Scientist: Our target is a STAS domain-containing protein from an unclassified Rhizobium, possibly just one domain of it. The site is a patch of helices and loops, and the binder is a nanobody.

Target sequence: MPSHPLILPSTLSIRHAATTREQLLATLEKHEAVEVEFPDGCDADLSLIQLIEAARRHADTHGKRLSLKTAANGRVFDVLERGGFLSDMDPAFSQFWLHRKEIQ

Starting nanobody: QVKLQQSGGGLVQPGGSLRLSCAASESVSSSSLLGWYRQAPGNQRELVATISYRGATYYADSVKGRFTISRDNAKNTVYLQMNNLEPGDTAVYYCNLFQLEERPPPQDYWGQGTQVTVSS

Predicted starting complex, target first:
Amino acid sequence: MPSHPLILPSTLSIRHAATTREQLLATLEKHEAVEVEFPDGCDADLSLIQLIEAARRHADTHGKRLSLKTAANGRVFDVLERGGFLSDMDPAFSQFWLHRKEIQ
Amino acid sequence: QVKLQQSGGGLVQPGGSLRLSCAASESVSSSSLLGWYRQAPGNQRELVATISYRGATYYADSVKGRFTISRDNAKNTVYLQMNNLEPGDTAVYYCNLFQLEERPPPQDYWGQGTQVTVSS
């Protein structure tokens, strides 16, 4: 099942959130499945996590799929940890952000 | 290759305590989760607890309030303090390192397992 790649810019903080939101939504409007890539060394903060989570809900409501090319690492992982997201082991969250499958 | 060496475990009476340790052979990434899983005969392996590099913890409902996970990043070691042990805690306990690298896929490493038996 092919996903349309969306490579985001390295500037992903709150300052750029409106631009990032527009890019995410426009891409989801045109494609049934979108695969987001965060560039190495990207500048991210809590607003990115919240925006991606909102985009996940939007995609799900409209029968579309949103995924990450790679598991969250570097700055994005640090934001997840410091933001308290790793204290909730919701399977859908873990699969989306960490690419962690349930142990069988 | 990261190797995980477990220690601790054994036989204990109900209500007793044990402490499990697990040392990684190399420094672990700050983008890592250390944890403990367990598997009783005839059951699937289940998550017990995890801890992130900066100390964020998760516990399965069945062990909350009785088990405490901790880590010492200087020693690359994770611990599980198990108090008020019950016969239902009897299982092989496995240490786990889930390491998020720049390159996919994330890496999973497992310790050799140690038996914990709670019996009178």
């Amino acid at each position: 099942m092919p996903s349309h790649p969306l490579i985001l810019p390295s500037t992903l903080s709150i300052r750029h959130a409106a631009t990032t939101r527009e890019q995410l939504l426009a891409t989801l409007e045109k494609h049934e499945a979108v695969e987001v890539e965060f560039p190495d060394g990207c500048d991210a903060d809590l607003s990115l996590i919240q925006l991606i989570e909102a985009a996940r809900r939007h995609a799900d409501t409209h029968g579309k799929r949103l995924s990450l090319k790679t598991a969250a690492n570097g700055r994005v992982f640090d934001v997840l940890e410091r933001g308290g997201f790793l204290s909730d082991m919701d399977p859908a969250f873990s699969q989306f952000w960490l690419h962690r499958k349930e142990i069988q | 290759q990261v190797k995980l060496q477990q220690s601790g475990g054994g036989l204990v009476q109900p209500g007793g305590s044990l402490r499990l340790s697990c040392a990684a052979s190399e420094s672990v990434s700050s983008s890592s989760l250390l944890g403990w899983y367990r598997q009783a005969p005839g059951n699937q392996r289940e998550l017990v607890a995890t801890i992130s590099y900066r100390g964020a913890t998760y516990y399965a409902d069945s062990v909350k309030g009785r088990f405490t996970i901790s880590r010492d990043n200087a020693k690359n070691t994770v611990y599980l303090q198990m108090n008020n042990l019950e016969p239902g805690d009897t299982a092989v306990y496995y240490c786990n390192l889930f390491q998020l690298e720049e390159r996919p896929p994330p890496q999973d490493y497992w310790g050799q397992g140690t038996q914990v038996t709670v019996s009178s």

Colleague: Every structure and binding effect here is computed, not measured. Residues are numbered sequentially along each chain, not by an antibody scheme.

Scientist: Binder N96, in CDR3, hydrogen-bonds to target R100. Rate N96Y as positive, negative, or null for predicted affinity.

Colleague: Negative, most likely. The mutant has no reliable pose, so I can only infer that a ring fits poorly where the small amide meets the arginine. The starting design remains our template, the best so far, on which each mutant is built.

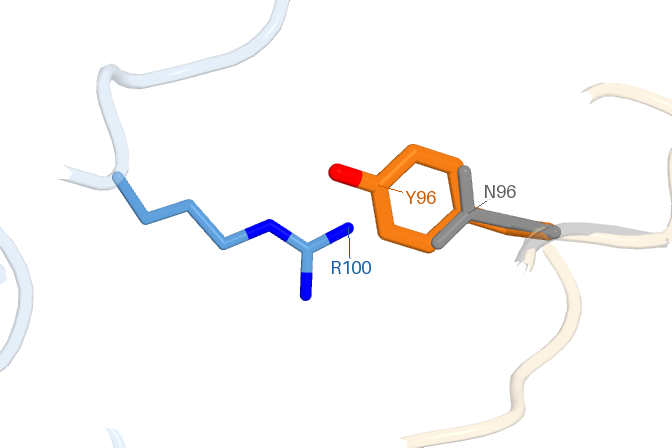
N96Y overlaid on the template's pose near target R100, with the old side chain gray, the new one orange and the target blue. Here and below, any dashes link polar atoms that lie close in one sampled model; the text follows the consensus of the predictions, so the two can differ.

Scientist: Binder Y53, in CDR2, grazes target E81. Say we engineer in Y53D. Gain, loss, or no real change in binding?

Colleague: A predicted loss. Its placement is uncertain, but the new carboxylate may repel target E81.

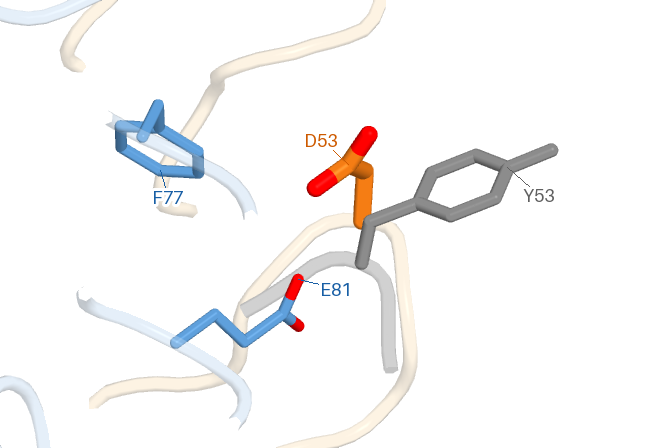
Y53D with target F77 and E81.

Scientist: Binder S31, in CDR1, rests against target F77. If we make S31I, do we lose affinity?

Colleague: Yes, predicted affinity falls, and no convincing pose emerges. A hydrophobic group often suits phenylalanine, but branched isoleucine may be the wrong shape here.

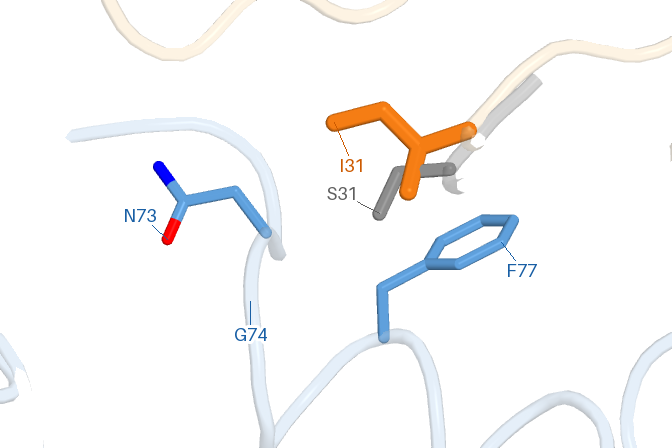
S31I with target N73, G74 and F77.

Scientist: Binder S52, in CDR2, lies against target E81 and hydrogen-bonds to it. Would S52D bind weaker than the template, or stronger?

Colleague: Weaker, by prediction, with no dependable pose. Presumably it trades a hydrogen-bond donor for a charge that repels the glutamate.

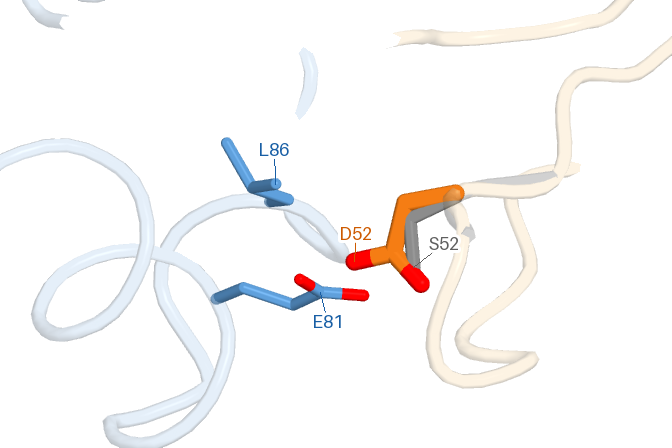
S52D overlaid on the template's pose, with target E81 and L86.

Scientist: Back to binder N96 and its hydrogen bond to target R100. True or false: N96W changes binding very little.

Colleague: False; modelled binding deteriorates. The contacts are unresolved, but tryptophan probably sacrifices that bond and may crowd the arginine.

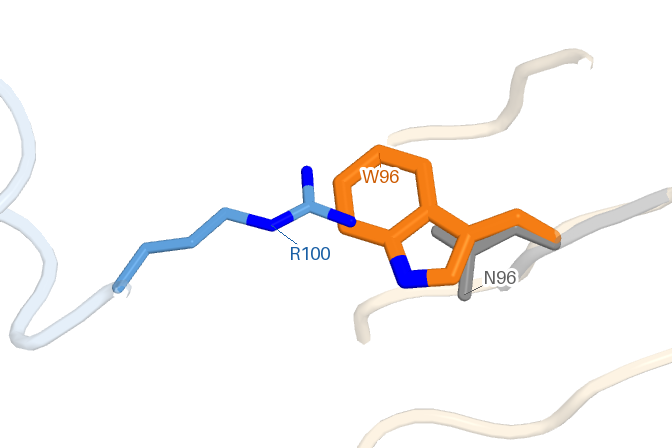
N96W overlaid on the template's pose, with target R100.

Scientist: Take binder S31 again, against target F77. Is S31N positive, negative, or null for predicted affinity?

Colleague: Positive, most likely, and it joins the template. Asparagine keeps the F77 contact and adds hydrogen bonds to target D78 and the backbone of G74. Its amide seems to use polar partners that isoleucine cannot.

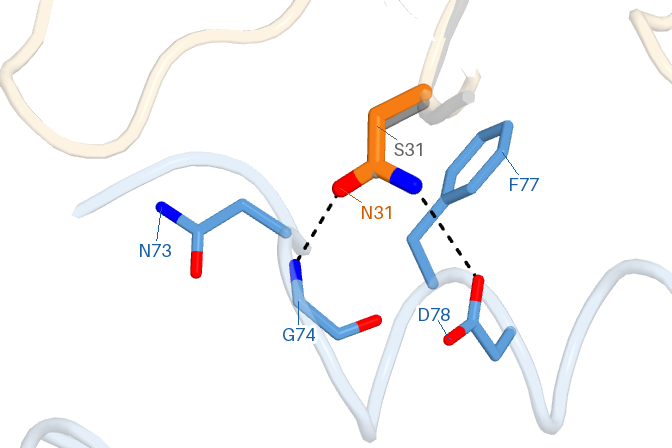
S31N with target N73, G74, F77 and D78.

Scientist: In CDR2, binder R54 contacts target E81, with a backbone hydrogen bond, and sits near the like-charged target R82. Binder Y58 skims target L86, S87 and M89, while P106 in CDR3 leans on target A71 and H99. Does R54Y/Y58D/P106S bring gain, loss, or no real change?

Colleague: A large predicted loss, with no trustworthy pose. Removing the ring at 58 or the rigid proline could hurt, but the three substitutions can't be separated.

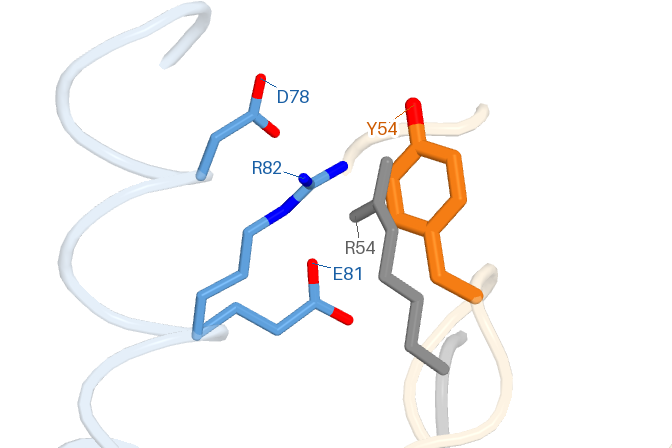
R54Y with target D78, E81 and R82.

Scientist: Binder F98, in CDR3, packs against target L98 and R100. If we make F98Y, do we lose affinity?

Colleague: No, we gain a great deal in the prediction, so the template takes it. The ring keeps both contacts and now hydrogen-bonds to the backbone of target L98 and H99. The added hydroxyl probably anchors a ring that already fits.

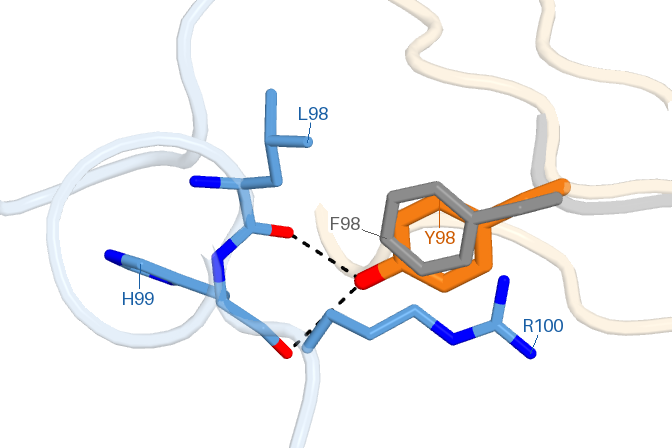
F98Y with target L98, H99 and R100.

Scientist: In CDR1, binder S30 brushes target F77 and E81, and binder S32 brushes F77. Binder N96 still bonds to target R100. Would S30D/S32I/N96T bind weaker or stronger?

Colleague: Much weaker, the prediction says, and its pose is unclear. Aspartate may repel target E81, or threonine may miss R100, though no single cause is isolated.

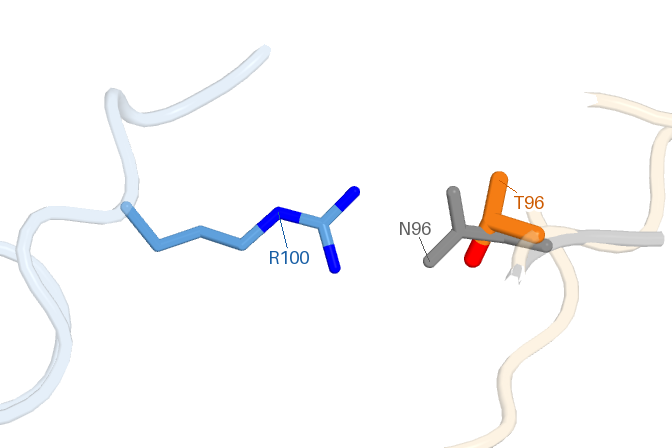
N96T overlaid on the template's pose, with target R100.

Scientist: True or false: N96R, replacing that same partner of target R100, changes binding very little.

Colleague: False; computed binding deteriorates sharply. There is no credible pose, but two arginines would plausibly repel. Every replacement tried so far is consistent with a need for asparagine's compact amide.

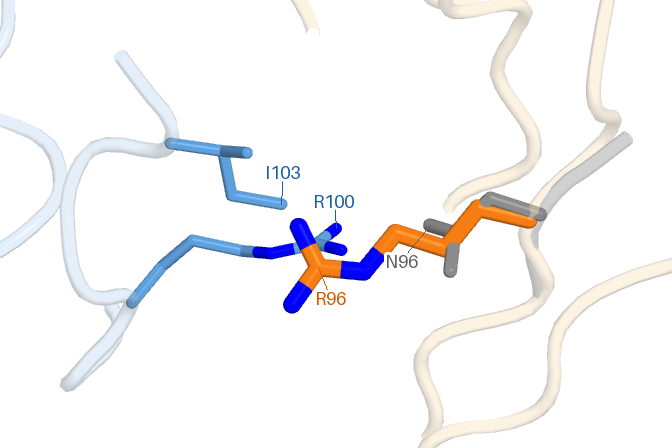
N96R overlaid on the template's pose, with target R100 and I103.

Scientist: Binder T57, in CDR2, has a backbone hydrogen bond to target S87, and binder Y58 now lies on target S87, D88 and M89. Binder E101, in CDR3, hardly reaches target N73. How do you rate T57A/Y58W/E101L?

Colleague: Positive for predicted affinity, and all three enter the template. Binder A57 keeps the backbone bond, and L101 stays marginal. W58 keeps the packing and adds a hydrogen bond to the backbone of target M89, while binder R54 loses a salt bridge to target D78. The indole's donor group is a plausible contributor, but the gain belongs to the set.

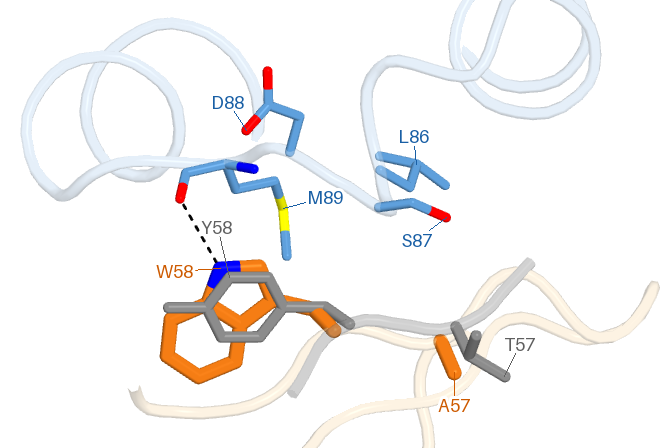
Y58W and T57A with target L86, S87, D88 and M89.

Scientist: Binder W58 and Y98 hold those backbone bonds, and binder E102, in CDR3, sits near another acid, target D40. Say we engineer in W58T/Y98N/E102I. Gain, loss, or no real change?

Colleague: A heavy loss is predicted. Binder T58 bonds to the backbone of target L86, D88 and M89, and I102 meets target D40 and G74. But binder N98 retains only its packing against target R100. Contacts elsewhere come and go, with binder N31 losing its bond to target D78 and binder A57 its bond to S87. The new contacts apparently cannot make up for what is lost, including two aromatic rings.

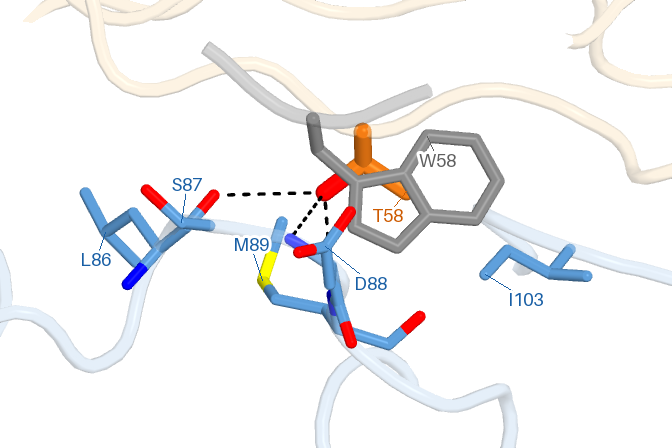
W58T with target L86, S87, D88, M89 and I103.

Scientist: Binder N31 touches target F77 and bonds to G74 and D78. If we revert it with N31S, do we lose affinity?

Colleague: No, predicted affinity is about the same, and the template keeps N31. Serine holds only the F77 contact, but binder R54 regains its salt bridge to target D78. That may compensate, so asparagine's earlier advantage seems to depend on its surroundings.

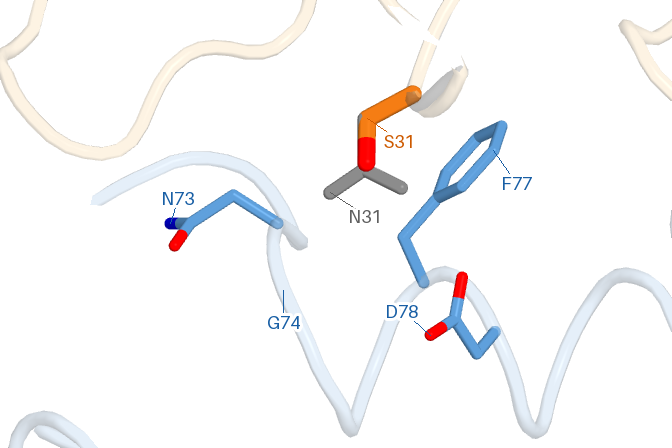
N31S with target N73, G74, F77 and D78.

Scientist: Binder Y98 lies against target L98 and R100 and bonds to the backbone of L98 and H99. Would Y98L bind weaker or stronger?

Colleague: Far weaker, as modelled. The leucine touches only target R100. Hydrophobicity alone seems insufficient: phenylalanine also reaches target L98, and only tyrosine adds the backbone bonds.

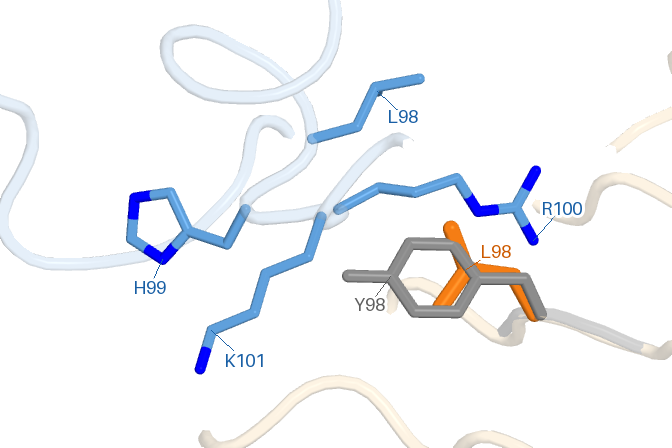
Y98L with target L98, H99, R100 and K101.

Scientist: Binder R54 still contacts target E81, near R82. In CDR3, binder E102 is close to target D40, and binder P104 rests on target T70. True or false: R54Y/E102P/P104A changes binding very little.

Colleague: False; predicted binding improves, and this becomes the template. Binder Y54 keeps the packing and backbone bond with target E81, while P102 and A104 make only glancing contacts. Binder R103 gains a salt bridge to target D40, and binder L100 and P106 gain contacts with target N73 and H99, respectively. Relieving two like-charge pairings may explain it. R54Y also appears in an earlier losing mutant, so its own effect is unknown.

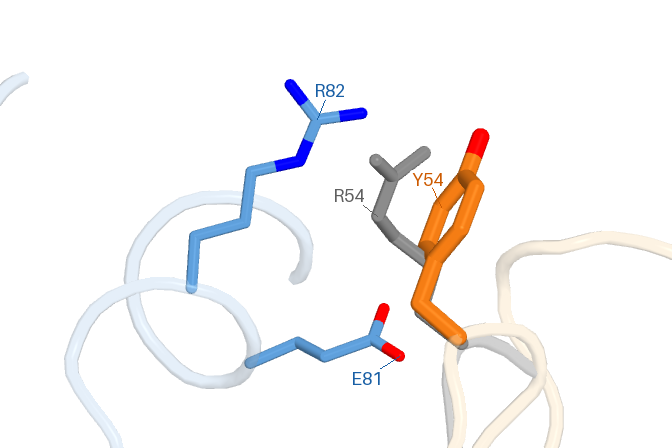
R54Y with target E81 and R82.

Scientist: Binder P106 sits against target A71 and H99. Rate P106V as positive, negative, or null.

Colleague: Strongly negative in the prediction. Valine loses H99 and scarcely reaches A71. Contacts appear elsewhere, including a salt bridge from binder D108 to target R100, but don't rescue it. Proline probably supplies both a snug fit and a constraint on the loop's shape.

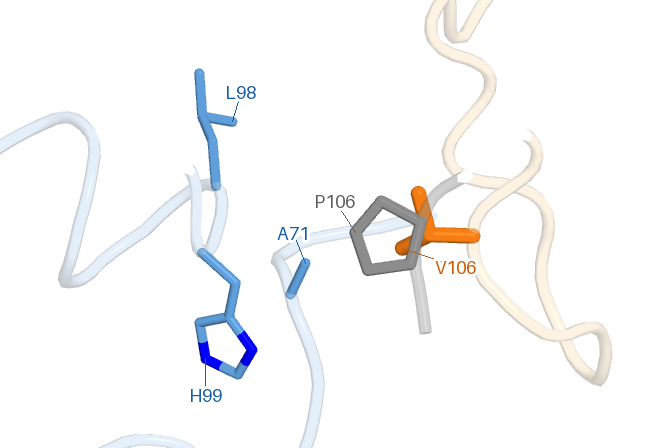
P106V with target A71, L98 and H99.

Scientist: Which design comes out best overall?

Colleague: The one carrying S31N/R54Y/T57A/Y58W/F98Y/E101L/E102P/P104A. It is predicted to bind far better than the start, with a confidently modelled interface.

Its sequence: QVKLQQSGGGLVQPGGSLRLSCAASESVSSNSLLGWYRQAPGNQRELVATISYYGAAWYADSVKGRFTISRDNAKNTVYLQMNNLEPGDTAVYYCNLYQLLPRAPPQDYWGQGTQVTVSS

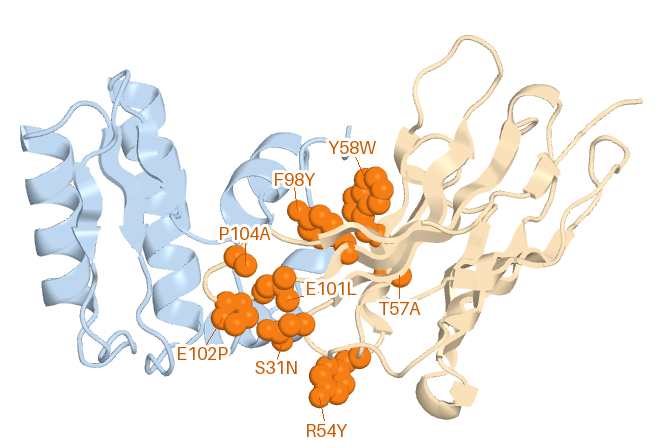
The final complex, with the target pale blue, the binder pale orange and side chains that differ from the start as orange spheres.

Scientist: So what does this target want from a binder?

Colleague: The predictions favor side chains that pack while hydrogen-bonding to the target's backbone. Binder Y98, against target L98, H99 and R100, is the clearest case. Binder W58 does likewise at target S87 to M89, though its benefit is never isolated. They also favor asparagine at binder 96 facing target R100, proline at 106 against target A71 and H99, and serine at 52 bonding to target E81. At binder 31, beside target F77, a small polar residue suits, either asparagine or, in some settings, serine.

They argue against bulky or positive residues at binder 96, acids at 52 or 53, isoleucine at 31, and giving up the ring at 98 or the proline at 106. More tentatively, they favor keeping like charges away from target D40 and R82, with binder R103 paired to D40.